# Substitutions in a nanobody directed at a hemerythrin domain-containing protein

The binder covered a mostly helical surface of a hemerythrin domain-containing protein from Rhodocyclales. This surface had a hydrophobic middle, bordered by charged side chains and a short loop.

Target sequence, possibly a single domain of the protein: MRKLPLRLKHLSQEHRAALLLSAAGRDAMPQDDSDLPSFVKGVCTIFQQEMEPHFQEEERHVLPRLRELGRDDLADRTLAEHNQMRALITQMGEAPTSAMVRDFSTVLQGHVEFEEGVVWDVLESSRDLVLNEA

Starting nanobody: EVQLVESGGGLVQPGGSLRLSCVGSGRGFDKSIVGWYRQAPGQEPEFLARIFLEQFPEYADSVKGRFTISRDLAKSTVYLQMDYLKPEDTAVYYCNADDYRRDTDAWGQGTQVTVSS

Co-folded model of the target and the binder:
């Protein structure tokens, strides 16, 4: 178990629910899309209530720290992936397809893995006092 | 605090089916990730399935296609439908509620499932 600043620990806790959304979108969707509207409604609701605030917290407190450390590359990728997911949520809300759900699920999984595996490592090494304040 | 009560275990023949229930109570159960685990004597505990809300299940590879998790939030109950049971499915089955926001969880007392000819 890695030792994370308190803010990153709280963000990682929220990733547990996000990974379940991703797993369900990849593995639990029926091929004939019979439950697609109900599934998409659930995803869009959780996105607005939980994931959008999560992204805003990262954009407000995590990305600036990455830029201060000279890691604009990581900050830019994080923001791009946030915006990719925002766009997919909008598209799914208008006209959902199972392909959109799989795309969203794939991007979400990869994004969490990127943050937990790359971004957190960089920030943990910095011992940043702002990230230890939640 | 969340409290969990499992039921539905018993003796069944190979190839048979059982449906386990986990009834939850207390604040935070409806927002918890609820899952099923099992442990046979002398074995490590094994994750089987978990569900967030009613729509977001995840399964261990070992049980995909045979086990189905479902949740009825109105009844505060999570179910594990187990089909095509085999002798190696014999174990005590436990329900777990993961309150990921508080980084805490709760466990039930377990229910015995025995698959034998």
């Amino acid at each position: 178990m890695r030792k994370l600043p308190l803010r990153l620990k709280h963000l990682s806790q929220e990733h547990r629910a996000a990974l379940l959304l991703s797993a369900a979108g990849r593995d639990a969707m029926p091929q004939d899309d019979s439950d697609l509207p109900s599934f998409v409604k659930g995803v869009c609701t959780i996105f607005q209530q939980e994931m959008e605030p999560h992204f805003q917290e990262e954009e407000r407190h995590v990305l600036p720290r990455l830029r201060e450390l000279g890691r604009d590359d990581l900050a830019d990728r994080t923001l791009a992936e946030h915006n990719q997911m925002r766009a997919l949520i909008t598209q799914m809300g208008e006209a959902p397809t199972s392909a959109m759900v799989r795309d969203f699920s794939t991007v979400l999984q990869g994004h969490v893995e990127f943050e937990e595996g790359v971004v957190w490592d960089v920030l943990e090494s910095s011992r940043d006092l702002v990230l230890n304040e939640a | 605090e969340v409290q969990l009560v499992e039921s539905g275990g018993g003796l069944v023949q190979p190839g048979g089916s059982l449906r386990l229930s986990c009834v939850g109570s207390g604040r935070g159960f409806d927002k918890s990730i609820v899952g099923w685990y099992r442990q046979a004597p002398g074995q490590e505990p094994e994750f089987l399935a978990r569900i967030f809300l009613e729509q977001f299940p995840e399964y261990a590879d070992s049980v995909k296609g045979r086990f189905t998790i479902s949740r009825d939030l109105a009844k505060s109950t999570v179910y594990l439908q187990m089909d095509y049971l085999k002798p190696e499915d014999t174990a005590v089955y436990y329900c777990n509620a993961d309150d990921y926001r508080r980084d805490t969880d709760a466990w039930g007392q377990g229910t015995q499932v025995t698959v034998s000819s």

Residues are numbered sequentially along each chain, without an antibody numbering scheme. All structures and binding effects described here were computed, and none was measured.

In the starting model, the binder's CDR2 lay across the hydrophobic patch that includes target L20, L21, A24 and I46. CDR3 met the polar edge around target E14 and R16, and framework K64 formed a salt bridge with D27 in the target loop. A script made each variant from the template, meaning the best design so far. Substituted positions always belong to the binder.

## 1. Positions 58 and 103

The short version for E to R at position 58 with D to Q at position 103: likely much worse binding. In the template, E58 of CDR2 rested against target L20 and A23, and D103 of CDR3 formed a salt bridge with target R16. The variant could not be placed reliably on the target. Removing acidic groups near R16 may have been costly, but the substitutions were not tested separately.

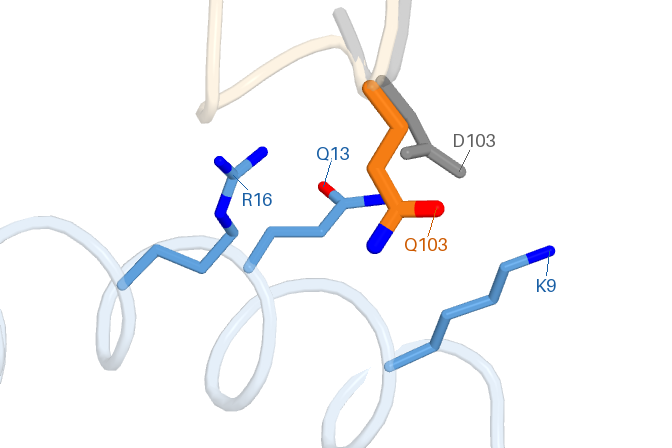
D to Q at position 103 near target K9, Q13 and R16, with the old side chain gray, the new one orange and target residues blue. Each close-up shows one of several predicted models, with close polar atoms joined by dashes; the discussion ignores those that don't recur across predictions.

## 2. Positions 98 and 100

D to Y at position 98 with Y to S at position 100: a far worse binder, as predicted. In CDR3, D98 had paired with target R16, while Y100 lay against target E14, R16 and A17 and made a backbone hydrogen bond to R16. No dependable binding arrangement emerged, perhaps because tyrosine lacks the charge of aspartate and serine cannot cover the same area as a ring.

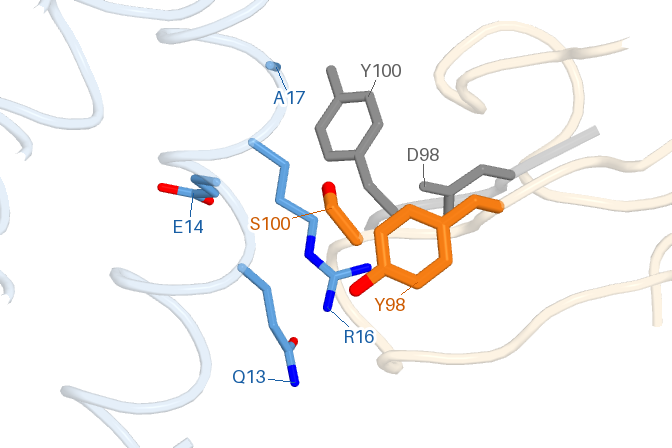
D to Y at position 98 and Y to S at position 100, with target Q13, E14, R16 and A17.

## 3. Positions 52, 53 and 103

Following F to M at position 52, L to F at position 53 and D to I at position 103, predicted binding was reduced. M52 kept target L20 but exchanged A17 and L21 for A23 and A24. F53 reached target L20 and L21 as well as I46, whereas I103 lost the salt bridge to target R16. The binder shifted, pulling its R50 and E58 off target L20 and its P57 off target A28. The new hydrophobic contacts apparently did not compensate.

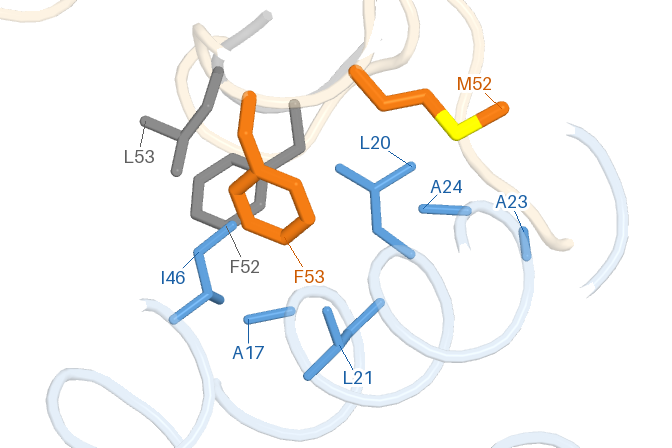
F to M at position 52 and L to F at position 53, with target A17, L20, L21, A23, A24 and I46.

## 4. Position 52

Carrying F to W at position 52, the binder formed a modelled interaction stronger than that of the template. Phenylalanine had touched target A17, L20 and L21. Tryptophan gave up L21 but extended to I46 and E50, suggesting that its larger ring better spanned the space between the target helices. Binder F56 traded target F39 for I46, and binder Y59 and R101 gained backbone hydrogen bonds to target D27 and Q13, respectively. This variant became the template.

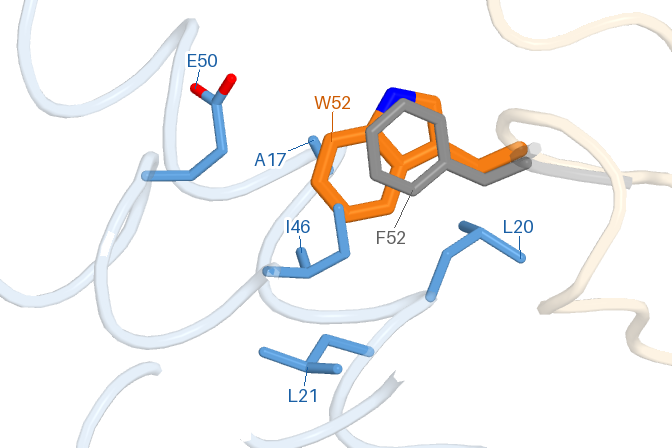
F to W at position 52, with target A17, L20, L21, I46 and E50.

## 5. Positions 102 and 103

Under R to K at position 102 and D to N at position 103, computed binding was impaired. R102 had only grazed target Q13, and lysine made no lasting contact. N103 still lay against Q13, but a hydrogen bond replaced the salt bridge to target R16. Since asparagine resembles aspartate in shape, the lost charge was the likelier cause. The template was retained.

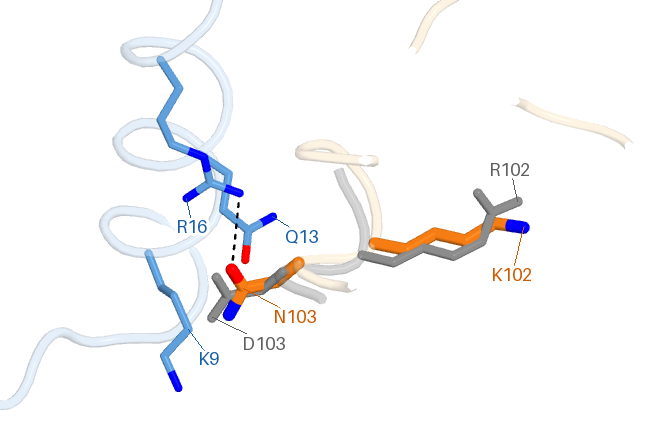
R to K at position 102 and D to N at position 103, with target K9, Q13 and R16.

## 6. Positions 57, 59 and 100

The short version for P to A at position 57, Y to M at position 59 and Y to F at position 100: likely better binding. A57 left target A28 and only brushed L20, A23 and A24, while M59 lost the contacts with target D27. F100 stayed against target E14 and A17 and kept a backbone hydrogen bond to Q13, but no longer engaged R16. Binder F56 regained target F39, and binder W52 left target E50. These mostly lost contacts did not explain the gain. All three substitutions were carried forward.

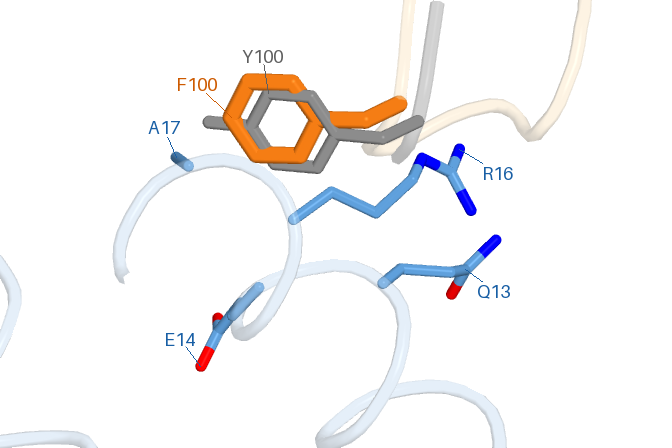
Y to F at position 100, with target Q13, E14, R16 and A17.

## 7. Positions 57 and 101

A to W at position 57 with R to E at position 101: a better binder in the prediction. Where alanine had made little contact, W57 lay against D27 and A28 of the target loop. Its neighbors also engaged D27, E58 by packing and M59 through a backbone hydrogen bond. E101 replaced a salt bridge to target E50 with a pairing of like charges. Better coverage of the loop may have outweighed that repulsion, though neither change was isolated. Both entered the template.

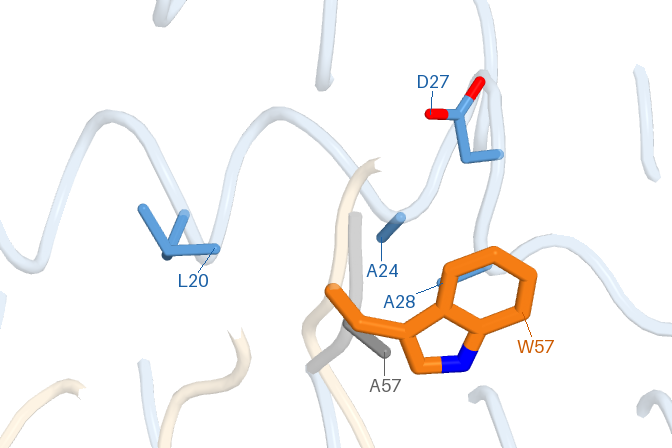
A to W at position 57, with target L20, A24, D27 and A28.

## 8. Positions 50, 59 and 101

Following R to Q at position 50, M to Y at position 59 and E to S at position 101, expected binding was sharply reduced. R50 had lain against target L20, M59 had bonded to target D27 through the backbone, and E101 had sat near target E50. The variant had no reliable placement. Earlier templates had tolerated Y59, and serine should relieve repulsion, so suspicion fell tentatively on losing the long arginine side chain.

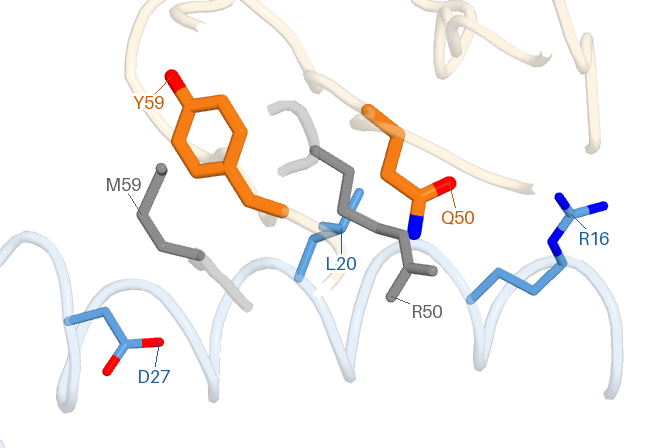
R to Q at position 50 and M to Y at position 59, with target R16, L20 and D27.

## 9. Positions 58 and 100

Carrying E to G at position 58 and F to I at position 100, the binder formed a predicted interaction far weaker than the template's. E58 had covered target L20, A23 and D27, and F100 had covered target Q13 and A17. No trustworthy complex was obtained. Glycine removes the side chain and branched isoleucine is a poor mimic of a flat ring, so packing may have suffered at both ends of the site.

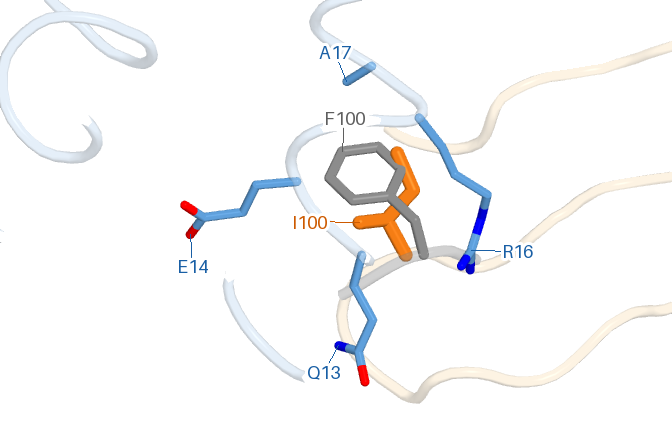
F to I at position 100, with the variant laid onto the template's pose beside target Q13, E14, R16 and A17.

## 10. Positions 98 and 100

Under D to G at position 98 and F to D at position 100, modelled binding was severely impaired. Neither new residue held a steady contact, so the salt bridge from position 98 to target R16 and the ring's packing on target Q13 and A17 were gone. Binder D103 also lost R16, although it gained a hydrogen bond to Q13. An aspartate at 100 evidently did not stand in for the one at 98.

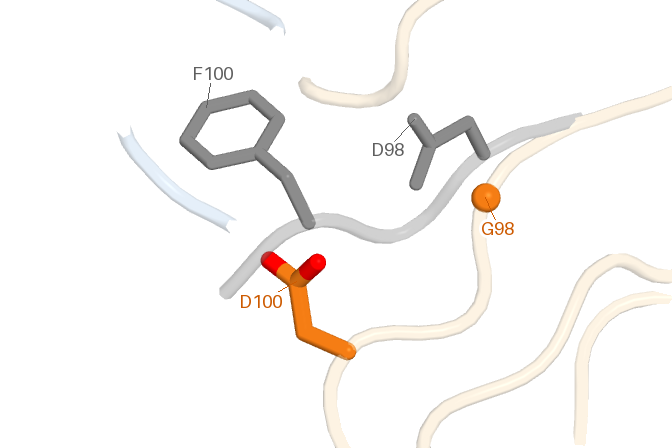
D to G at position 98 and F to D at position 100, with the old binder laid onto the new pose and no target residue close enough to draw.

## 11. Positions 52 and 57

The short version for W to L at position 52 with W to A at position 57: likely much worse binding. L52 retained target A17, L20 and I46 but fell short of E50. A57 left target D27 and A28, and binder E58 and M59 lost D27 as well. This reversed the loop contacts gained in variant 7, suggesting that W57 helped hold its neighbors in place.

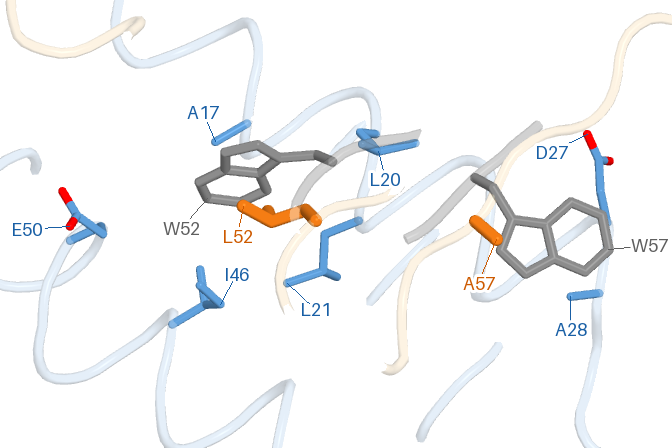
W to L at position 52 and W to A at position 57, with target A17, L20, L21, D27, A28, I46 and E50.

## 12. Positions 100 and 103

F to N at position 100 with D to N at position 103: a much worse binder by computation. N100 lost the hold on target Q13 and A17. D103 had formed salt bridges with target K9 and R16, whereas N103 only hydrogen-bonded to Q13. Small neutral amides seemed to supply neither the surface nor the charge suited to this helix.

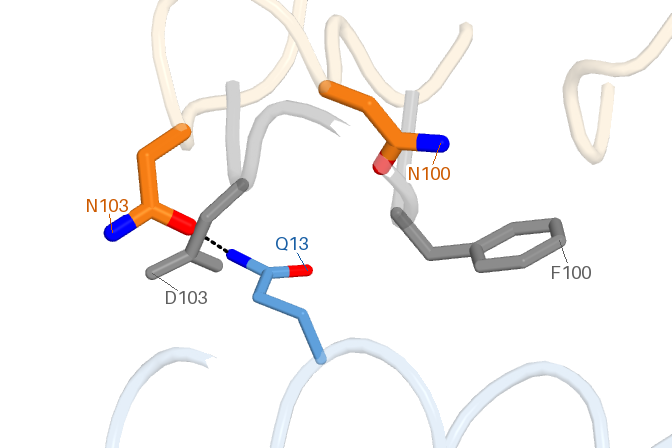
F to N at position 100 and D to N at position 103, with the old binder laid onto the new pose near target Q13.

## 13. Positions 53, 55 and 98

Following L to M at position 53, Q to T at position 55 and D to H at position 98, predicted binding was greatly reduced. M53 kept target I46, and T55 settled on target F39, which glutamine had only skimmed. H98 touched and hydrogen-bonded to target R16 but formed no salt bridge. Binder I33 in CDR1 lost R16, F100 its backbone bond to target Q13, and D103 its pairing with target K9. The losses clustered around R16, pointing to position 98 without proving it.

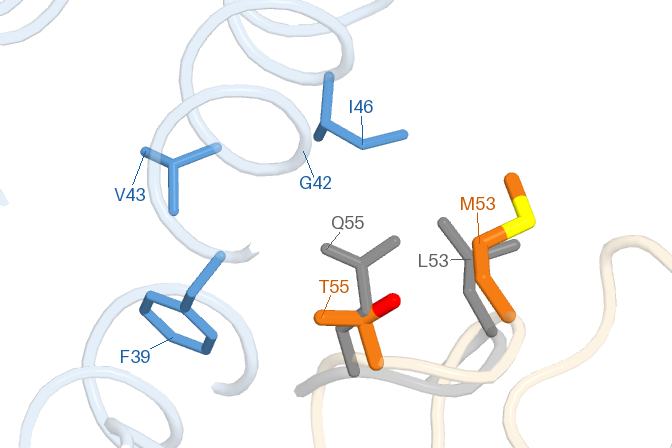
L to M at position 53 and Q to T at position 55, with target F39, G42, V43 and I46.

## 14. Positions 52, 55 and 57

Carrying W to M at position 52, Q to T at position 55 and W to H at position 57, the binder formed a computed interaction much weaker than the template's. M52 kept target A17 and L20 but lost I46 and E50. T55 again met target F39. H57 still touched target D27 and A28, yet binder E58 lost D27 and binder I33 lost target R16. The smaller replacements for tryptophan probably filled the interface less well.

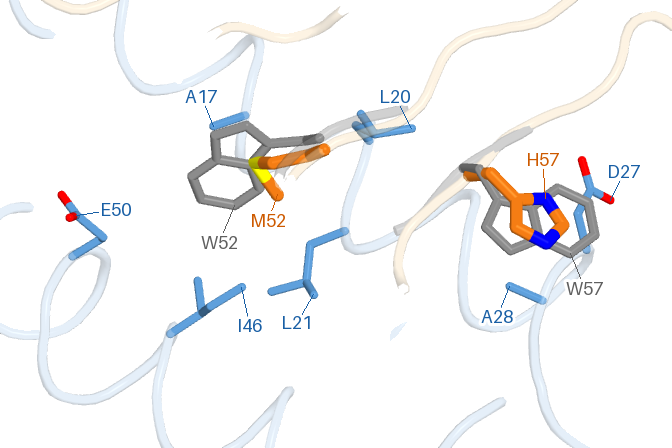
W to M at position 52 and W to H at position 57, with target A17, L20, L21, D27, A28, I46 and E50.

## 15. Positions 57 and 58

Under W to L at position 57 and E to V at position 58, expected binding was heavily impaired. L57 lost target D27 and made only glancing contact with L20, A24 and A28. V58 kept target L20 but no longer reached A23 or D27. Hydrophobicity alone seemed insufficient here, where the larger side chains had extended to the loop.

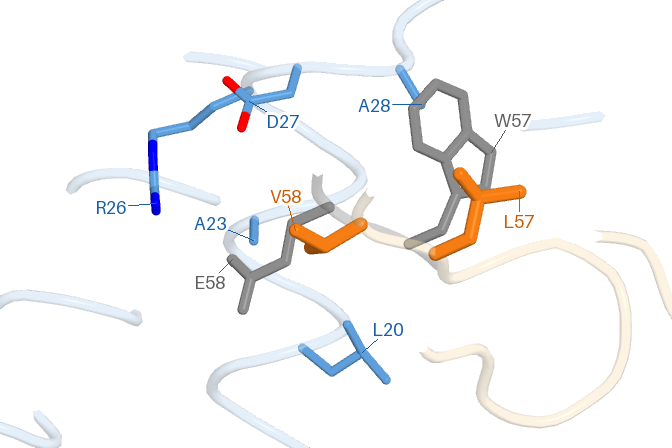
W to L at position 57 and E to V at position 58, with target L20, A23, R26, D27 and A28.

## 16. Position 100

The short version for F to D at position 100: likely far worse binding. Aspartate lost target A17 and the backbone hydrogen bond to Q13, which it scarcely touched. Binder D105 took over the salt bridge to target R16 from D98, and binder E58 lost target D27. This substitution alone was enough for a large predicted loss, consistent with the ring helping to seat CDR3.

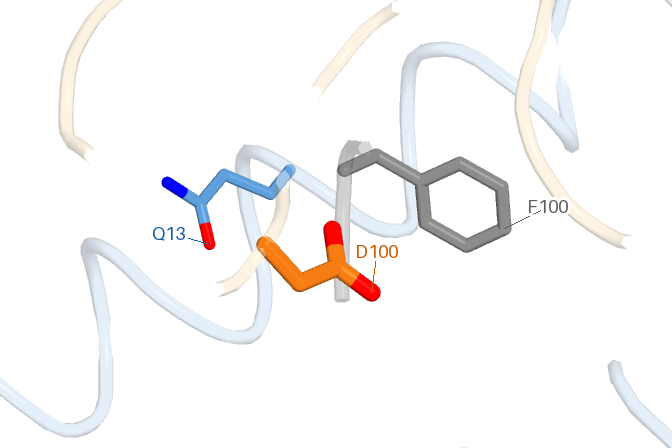
F to D at position 100, with the old binder laid onto the new pose near target Q13.

## 17. Positions 50 and 103

R to W at position 50 with D to Q at position 103: a far worse predicted binder. The nanobody adopted a different pose, with W50 against target I46 and Q49 instead of L20. Q103 lost the salt bridges to target K9 and R16 and found no stable partner. Either the bulky ring or the missing charge could have displaced the binder.

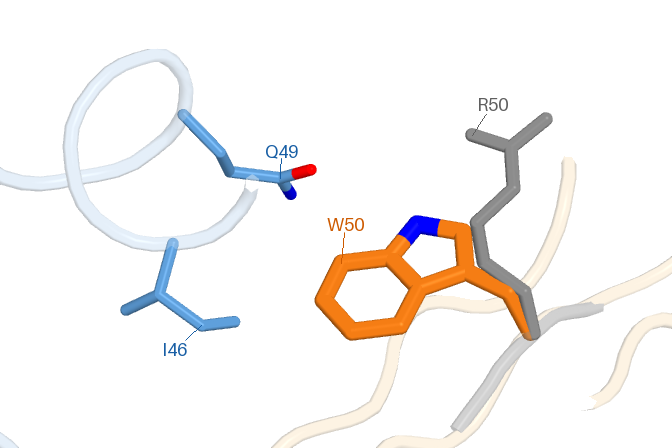
R to W at position 50, with the old binder laid onto the new pose near target I46 and Q49.

## Overall design and target preferences

Variant 7 was the best design, with a confidently modelled interface and much better predicted binding than the start. It differed from the starting nanobody by carrying W52, W57, M59, F100 and E101.

Final sequence: EVQLVESGGGLVQPGGSLRLSCVGSGRGFDKSIVGWYRQAPGQEPEFLARIWLEQFWEMADSVKGRFTISRDLAKSTVYLQMDYLKPEDTAVYYCNADDFERDTDAWGQGTQVTVSS

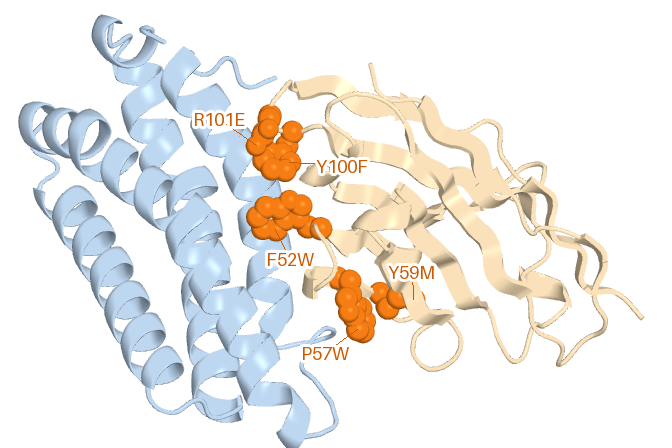
The final complex, with the target pale blue, the binder pale orange and side chains that differ from the start as orange spheres.

The predictions favored large aromatic side chains at binder position 52, between target A17, L20 and I46; at 57, over target D27 and A28; and at 100, against target Q13 and A17. Only the benefit of tryptophan at 52 and the cost of aspartate at 100 were isolated. Binder I33, L53 and F56 completed the hydrophobic contact, and K64 paired with target D27, although I33, F56 and K64 were never varied.

The predictions also favored aspartates at binder positions 98 and 103, facing target R16 and, for 103, K9, along with the long side chains of R50 and E58 over target L20. Every variant that replaced one of these fared worse, always in combination with other changes. M59 and E101 had no demonstrated benefit of their own, and E101 remained near a like charge. On this evidence, a design should avoid shrinking the aromatic anchors, removing the acidic partners of target R16, or placing a small polar residue at position 100.